Editing a nanobody against a polymerase beta nucleotidyltransferase domain

The starting design was a 120-residue nanobody set against a helix and the neighbouring strands and loops of its target, a polymerase beta nucleotidyltransferase domain-containing protein from the Patescibacteria group. All structures and outcomes here were computed, not measured.

Target: MLNKNIIGQINKIVFRFLDPKRDKVFIFGSRASDKAMKFSDIDIGIETKRKIRGSTIEEIKELFEESDIPYTVDVVDFSDVSDKFKKVAKQKVIYLN

Starting nanobody: QVQLQESGGGLVQPGGSLRLSCTASESLDSLYILGWYRQISGKERELVARINTIIDFIDYSDSVKGRFTITRDNTKNTVYLQMNSLKRGDTAVYYCNAIGFEGGELEQIWGQGTQVTVSS

Predicted starting complex, target first:
Amino acid sequence: MLNKNIIGQINKIVFRFLDPKRDKVFIFGSRASDKAMKFSDIDIGIETKRKIRGSTIEEIKELFEESDIPYTVDVVDFSDVSDKFKKVAKQKVIYLN
Amino acid sequence: QVQLQESGGGLVQPGGSLRLSCTASESLDSLYILGWYRQISGKERELVARINTIIDFIDYSDSVKGRFTITRDNTKNTVYLQMNSLKRGDTAVYYCNAIGFEGGELEQIWGQGTQVTVSS
């Protein structure tokens, strides 16, 4: 059940490694479009012009896995996905910043 | 369900100022993102200013930086957009926006919009 505490943890984890002035961070996928579905993952997208190391993405994922967040949180670097994927995924997003 | 009501739009000369207000039906503390968007005729709705209340971050679009200021008054459940040095290109419908929580999910909430017209 999403609430301000859970969203707070997501923000604190993500922006420990990312810069809100340089990096766009957003929720996409089922949590952005169709809440009528059963329990589902939270998908975090990152869109930035700077290069983010793969180790940084893995550190963010590890912190989510270690957290008390009751959902699976996935993190996707949109510089690493196809243009087709971007089109579909970004049809409806909720920006964190 | 939270409702947002904008006011303060109108006709103003270039170089003038307006202050938009957006009153929420619940405490602003229950909302996590607060912001203003605008829709210029013939274009898609675009960000003007946004507050992420968790990380205390305010993002302004490049077109309004230095001229517009977003603020809030939690005691009145109201978000403001102070618009200075207005230009004809600022003519648009301005929408209040918030991200809150409903039924255990994130909810994006929009006001009905208020027209701002910059004309001599």

Numbering runs sequentially along each chain rather than by an antibody scheme. The binder's Tyr32 (CDR1), Ile54 (CDR2), Phe101 and Leu106 (both CDR3) gathered around Ile7 on the target's helix. The rest of CDR2 reached across the target's Asn11, Phe15, Pro20, Lys24 and C-terminus, while the backbones of the binder's Asp29 and Leu31 hydrogen-bonded to the target's Lys4. Each trial edited the best design so far, and only improvements were carried forward.

Trial 1. Probably, p.Ile54Asp left the binder holding the target far less tightly. The isoleucine had lain against the target's Ile7, Gly8 and Asn11, and with aspartate no reliable pose emerged. Burying a carboxylate against this helix face was presumably costly.

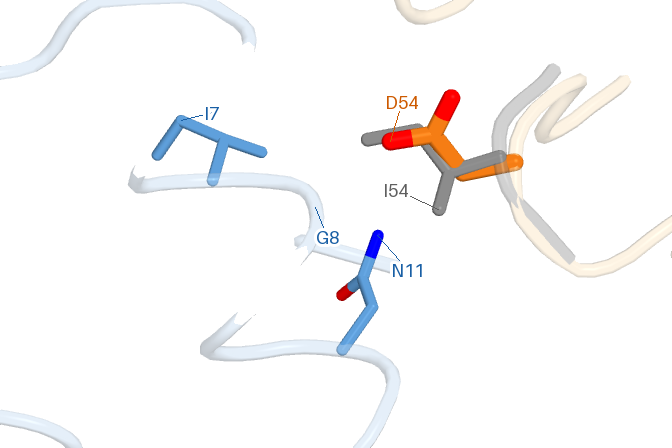
The edit p.Ile54Asp beside the target's Ile7, Gly8 and Asn11, with the old side chain gray, the new one orange and target residues blue. The close-ups each come from a single predicted structure, whose polar contacts are dashed; the description keeps to bonds found in a majority of the models.

Trial 2. Against the best design so far, p.Glu102Tyr + p.Gly104Leu was predicted to be worse. In CDR3, position 102 made no lasting contact either way. Leu104 kept glycine's backbone hydrogen bond to the target's Leu2 and added bonding and packing with Met1, but the binder's Leu31 lost its bond to the target's Lys4. The added contacts brought no net gain.

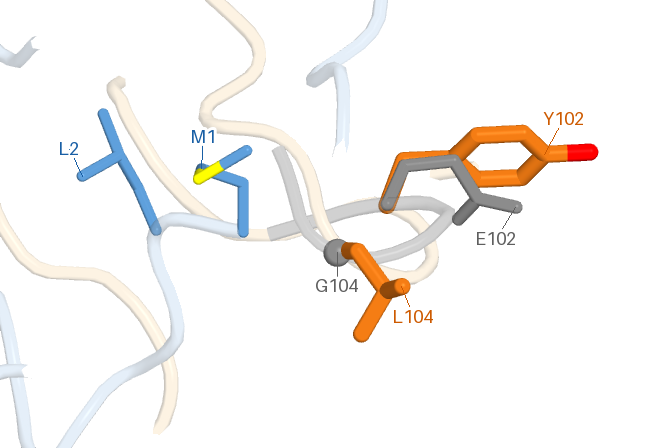
The edits p.Glu102Tyr + p.Gly104Leu, with the target's Met1 and Leu2.

Trial 3. The p.Phe101Tyr + p.Leu106Tyr pair severely compromised predicted affinity. Both original side chains had packed on the target's Ile7, and the variant could not be placed with confidence. Two phenols may have been too bulky or polar for this greasy patch.

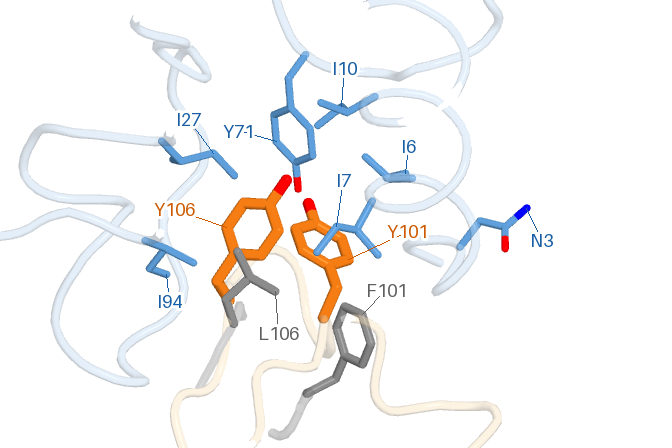
The edits p.Phe101Tyr + p.Leu106Tyr among target residues including Asn3, Ile7, Ile27 and Ile94.

Trial 4. On its own, p.Leu106Tyr probably weakened binding. Tyrosine kept leucine's contacts with the target's Ile7 and Ile94 and reached Ile27. However, the binder's Phe101 came away from the target's Asn3 and Lys4, and its Leu31 hydrogen bond went, suggesting that the larger ring displaced its neighbours.

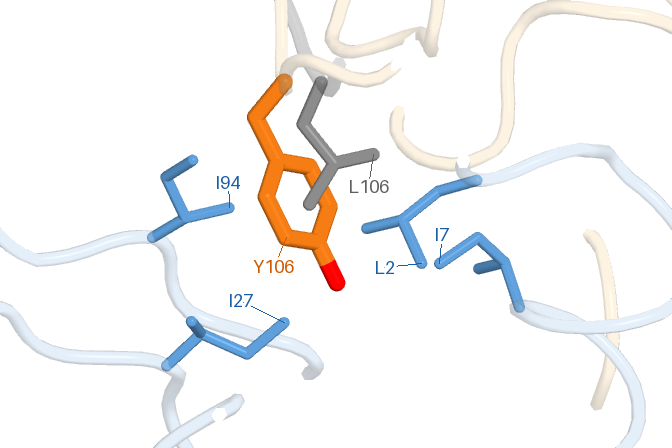
The edit p.Leu106Tyr with the target's Leu2, Ile7, Ile27 and Ile94.

Trial 5. With p.Asp59Tyr, the prediction was worse than for the best design so far. This CDR2 aspartate had formed a salt bridge with the target's Lys24, and tyrosine found no steady partner. The binder's Ile99 also left the target's Ile94, among other shifts, so the lost bridge need not have been the cause.

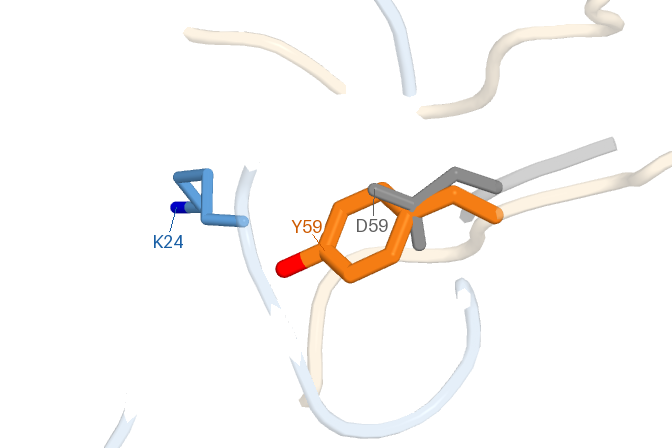
The edit p.Asp59Tyr near the target's Lys24.

Trial 6. The p.Tyr32Asn + p.Phe101Leu pair lowered predicted affinity. Asn32 still touched the target's Ile7, but Leu101 retained only Leu2 and Asn3, giving up Lys4 and Ile7. The binder's Ile54 also slipped off that isoleucine, and CDR1 lost its hydrogen bonds to the target's Lys4. Shrinking both rings together may have left the helix poorly covered.

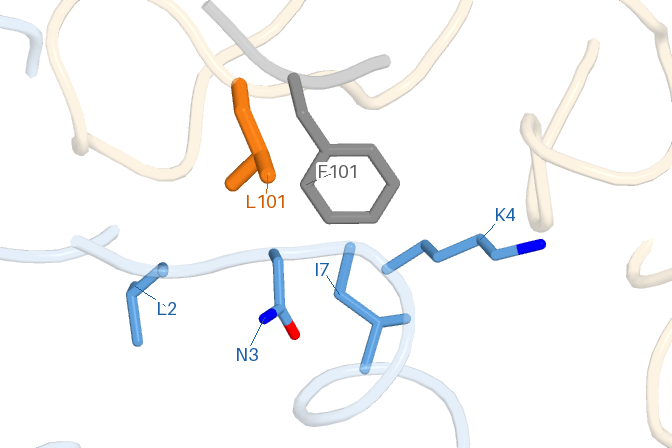
The edit p.Phe101Leu with the target's Leu2, Asn3, Lys4 and Ile7.

Trial 7. In all likelihood, p.Asn52Asp made binding far weaker. This CDR2 asparagine had hydrogen-bonded to the target's Asn11 and the backbone of Leu96, and the variant had no dependable pose. Aspartate has nearly the same shape but is charged and cannot donate a side-chain hydrogen bond, which this site appeared to need.

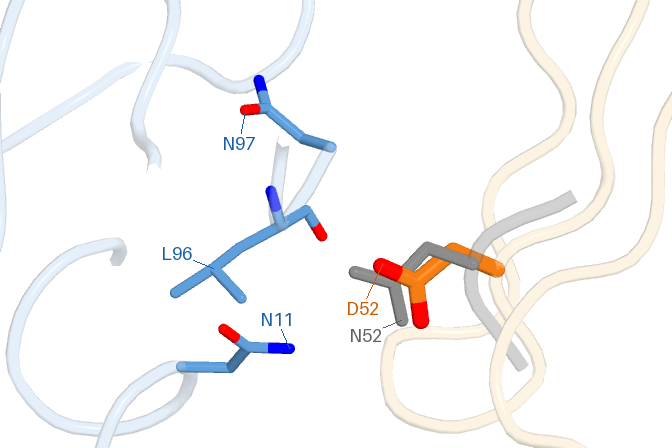
The edit p.Asn52Asp with the target's Asn11, Leu96 and Asn97.

Trial 8. For p.Tyr32Arg + p.Glu105Gln + p.Leu106Lys, the computed result was far worse, with no convincing pose. The edits put positive charges where side chains had packed on the target's Ile7, and removed the acid that had paired with its Arg31. Either change could plausibly have hurt.

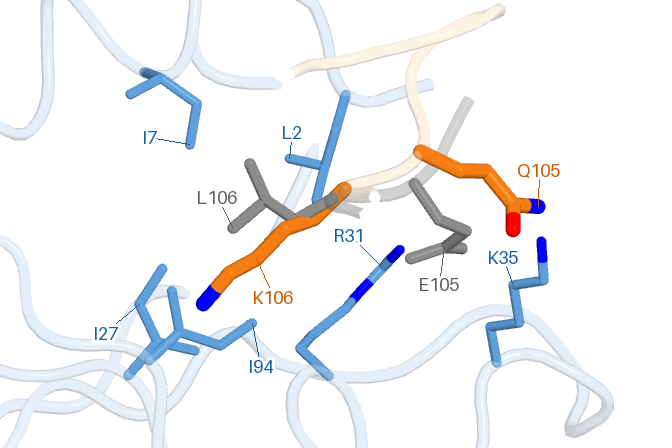
The edits p.Glu105Gln + p.Leu106Lys, laid onto the earlier design's pose, near the target's Ile7, Arg31 and Ile94.

Trial 9. The p.Arg50Ser + p.Glu105His + p.Leu106Tyr combination sharply reduced predicted affinity and left the pose unresolved. The binder's Arg50, in CDR2, had sat close to the like charge of the target's Lys24, but had also hydrogen-bonded to the backbone of Asn97. With Glu105 replaced too, and Tyr106 already unfavourable alone, the blame could not be apportioned.

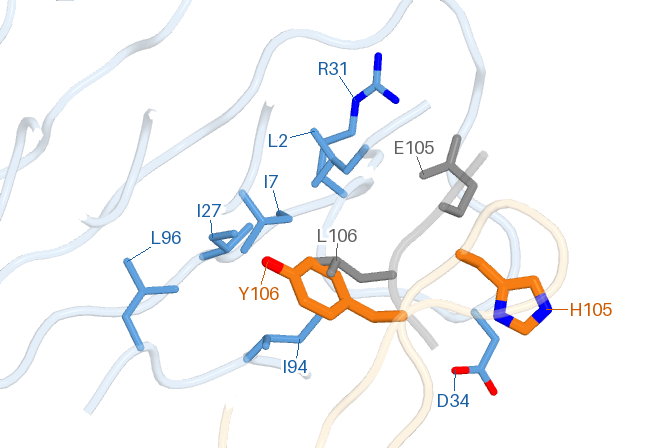
The edits p.Glu105His + p.Leu106Tyr among target residues including Ile7, Ile27, Arg31 and Ile94.

Trial 10. Probably, p.Ile54Val + p.Phe101Asp + p.Gln108Glu loosened binding. Val54 touched only the target's Asn11 and Asp101 only its Asn3, so both had let go of Ile7. Position 108, in CDR3, made no steady contact before or after. The binder's Tyr32 gained a hold on the target's Lys4, but apparently too little to offset the lost hydrophobic packing.

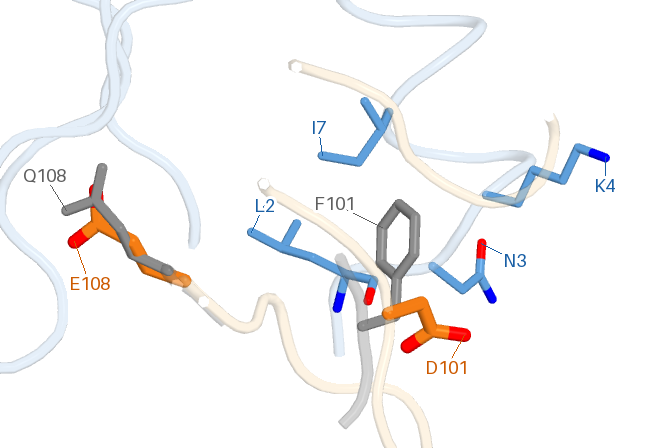
The edits p.Phe101Asp + p.Gln108Glu, with the target's Leu2, Asn3, Lys4 and Ile7.

Trial 11. With p.Tyr32Met + p.Arg50Tyr, the modelled outcome was far worse than the best design so far, and no trustworthy pose was found. The ring on the target's Ile7 and the arginine bonded to its Asn97 were removed together, so their contributions could not be separated.

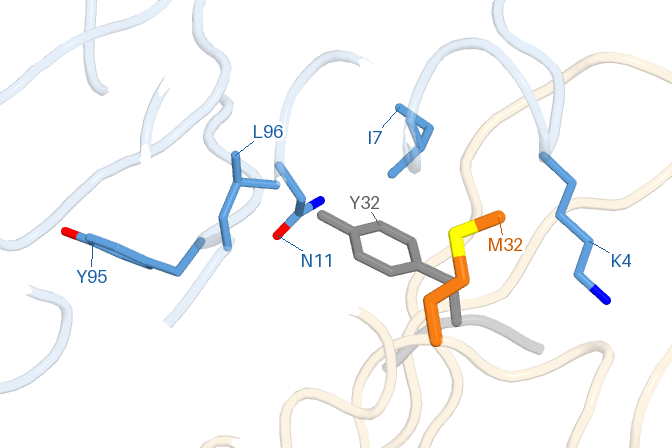
The edit p.Tyr32Met near the target's Lys4, Ile7, Asn11 and Leu96.

Trial 12. The p.Glu102Asp edit left predicted affinity about the same and was not kept. Neither acid made a lasting contact with the target, so shortening the side chain while preserving its charge presumably changed little.

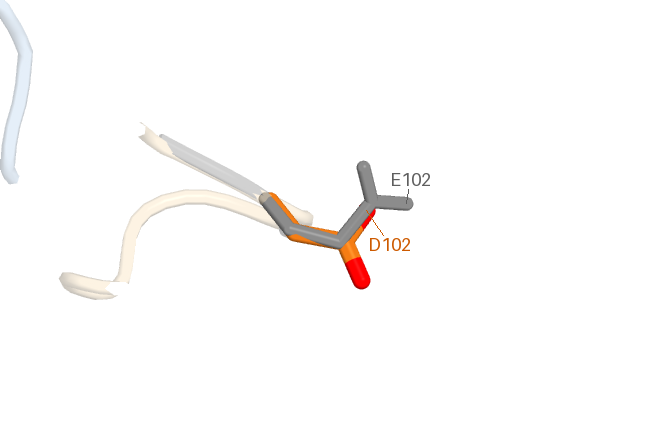
The edit p.Glu102Asp, with no target residue close enough to be drawn.

Trial 13. Most likely, p.Asp29Trp + p.Glu102Tyr left the binder attached far less tightly. Trp29 only grazed the target's Lys4, and the backbone hydrogen bonds from binder positions 29 and 31 both went. An acid may suit the neighbourhood of that lysine better, although Tyr102, again without steady contact, could have contributed.

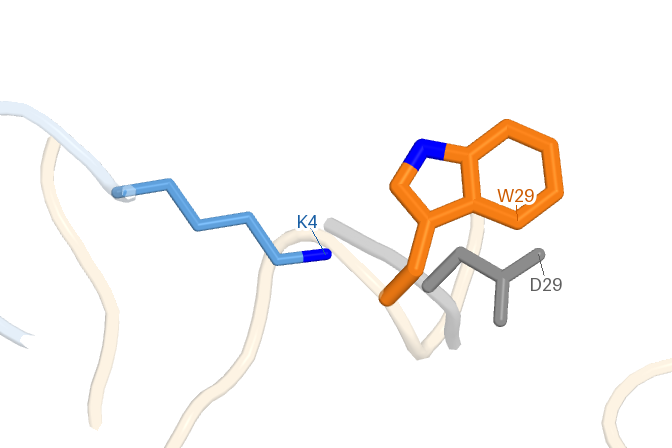
The edit p.Asp29Trp beside the target's Lys4.

Trial 14. For p.Ile99Val + p.Phe101Val, the prediction was better, and this became the best design so far. In CDR3, Val99 stayed on the target's Ile94, while Val101 held only Leu2 steadily. The binder's Tyr32 now packed on the target's Lys4, and its Arg50 on Asn97, so the smaller side chains may have let the nanobody settle differently. The binder's Leu31 hydrogen bond was lost here too, and was evidently dispensable.

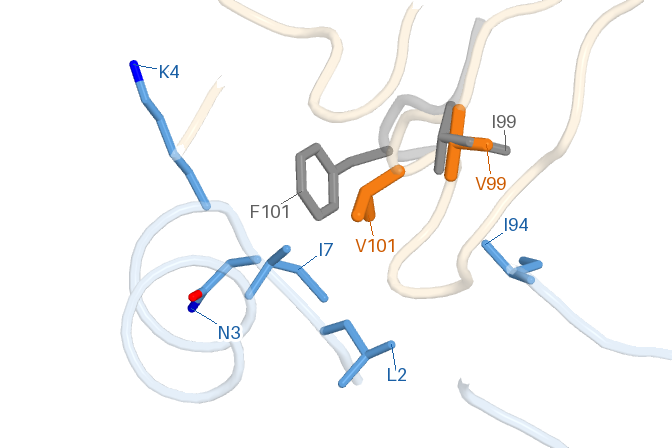
The edits p.Ile99Val + p.Phe101Val with the target's Leu2, Asn3, Lys4, Ile7 and Ile94.

Trial 15. The p.Glu105Leu + p.Gln108Phe pair greatly reduced predicted affinity. Glu105 by now had no steady partner, and leucine merely brushed the target's Leu2. Phe108 packed on the target's Ile94, which glutamine had hardly reached. These contacts did not explain the drop.

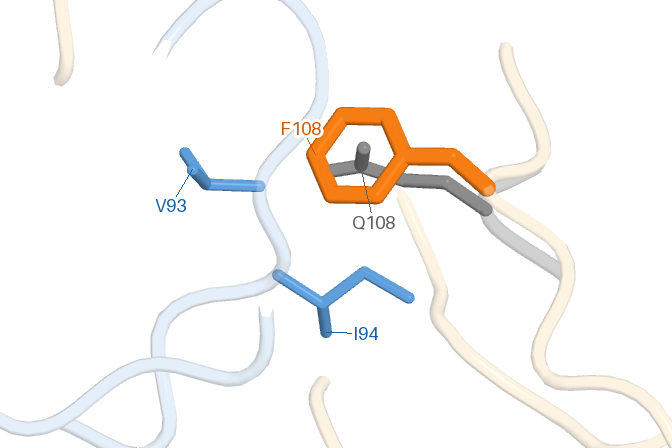
The edit p.Gln108Phe with the target's Val93 and Ile94.

Trial 16. Probably, p.Tyr32Phe tightened binding, and it was carried forward. Phenylalanine stayed on the target's Ile7 but gave up tyrosine's packing and hydrogen bond with Lys4. The binder's Ile54 gained the target's Lys12, and its Val101 gained Asn3. The ring seemed to be the useful part, and dropping the hydroxyl may have allowed a closer fit.

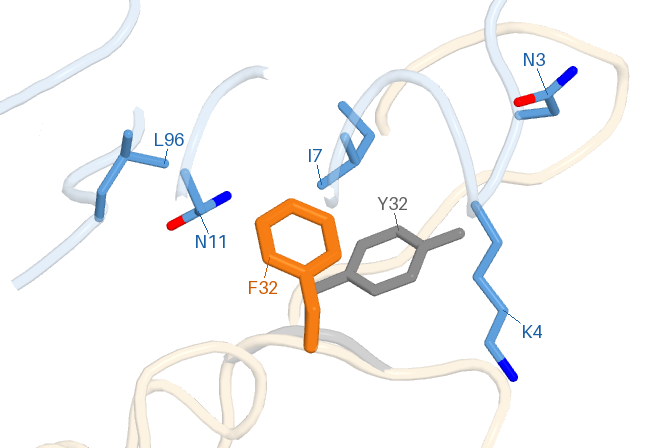
The edit p.Tyr32Phe among target residues including Lys4, Ile7 and Asn11.

Trial 17. With p.Asp59Gly + p.Val101Ile + p.Gln108Glu, the prediction improved on the best design so far, and all three were kept. Gly59 gave up the salt bridge to the target's Lys24, which was therefore not essential. Ile101 packed on the target's Asn3 and Ile7, as valine by then did, but left Leu2. Glu108 had no steady contact, and the binder's Ile55 gained the target's Asn11. No single edit could be credited.

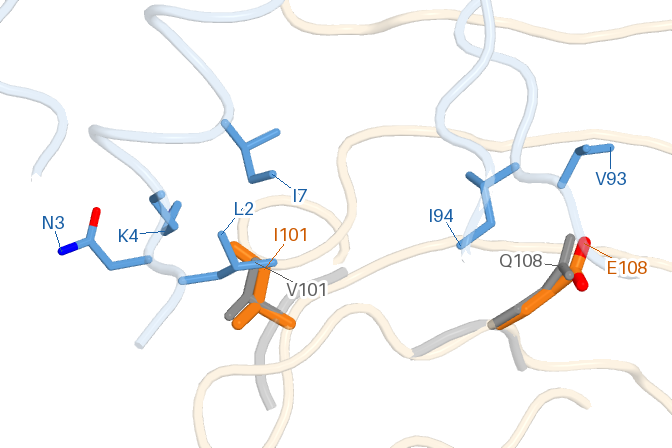
The edits p.Val101Ile + p.Gln108Glu with target residues including Asn3, Ile7 and Ile94.

The best design overall came from trial 17 and differed from the start by p.Tyr32Phe + p.Asp59Gly + p.Ile99Val + p.Phe101Ile + p.Gln108Glu. It was predicted to bind far better, with a confidently modelled interface.

Final nanobody: QVQLQESGGGLVQPGGSLRLSCTASESLDSLFILGWYRQISGKERELVARINTIIDFIGYSDSVKGRFTITRDNTKNTVYLQMNSLKRGDTAVYYCNAVGIEGGELEEIWGQGTQVTVSS

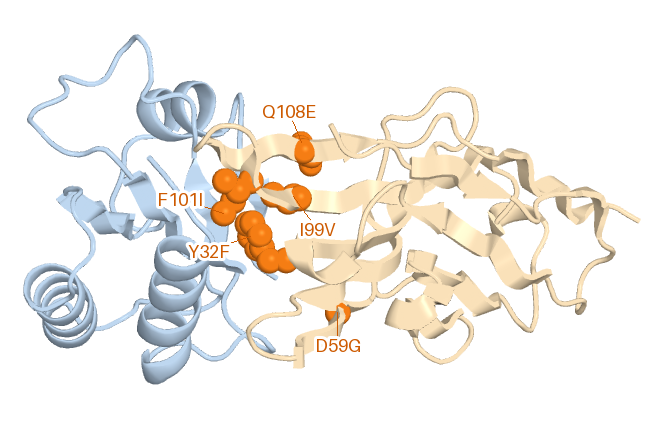
The whole final complex, with the target pale blue, the binder pale orange and the side chains that differ from the start as orange spheres.

The predictions favoured a snug nonpolar cover over the target's Ile7 and Ile94: phenylalanine at binder position 32, isoleucine at 54, leucine at 106 and, in combination, modest branched side chains at 99 and 101. They also favoured the amide of the binder's Asn52, bridging the target's Asn11 and Leu96. The best model retained the binder's Ile55 and Phe57 around the target's Pro20, though neither was varied. It also kept the binder's Arg50 on the target's Asn97, and backbone bonds from binder Asp29 and Gly104 to target Lys4 and Leu2. The predictions argued against aspartate at binder position 52 or 54, tyrosine at 59 or 106, and combinations that put charge against the target's Ile7 or added bulky hydrophobic side chains at the rim.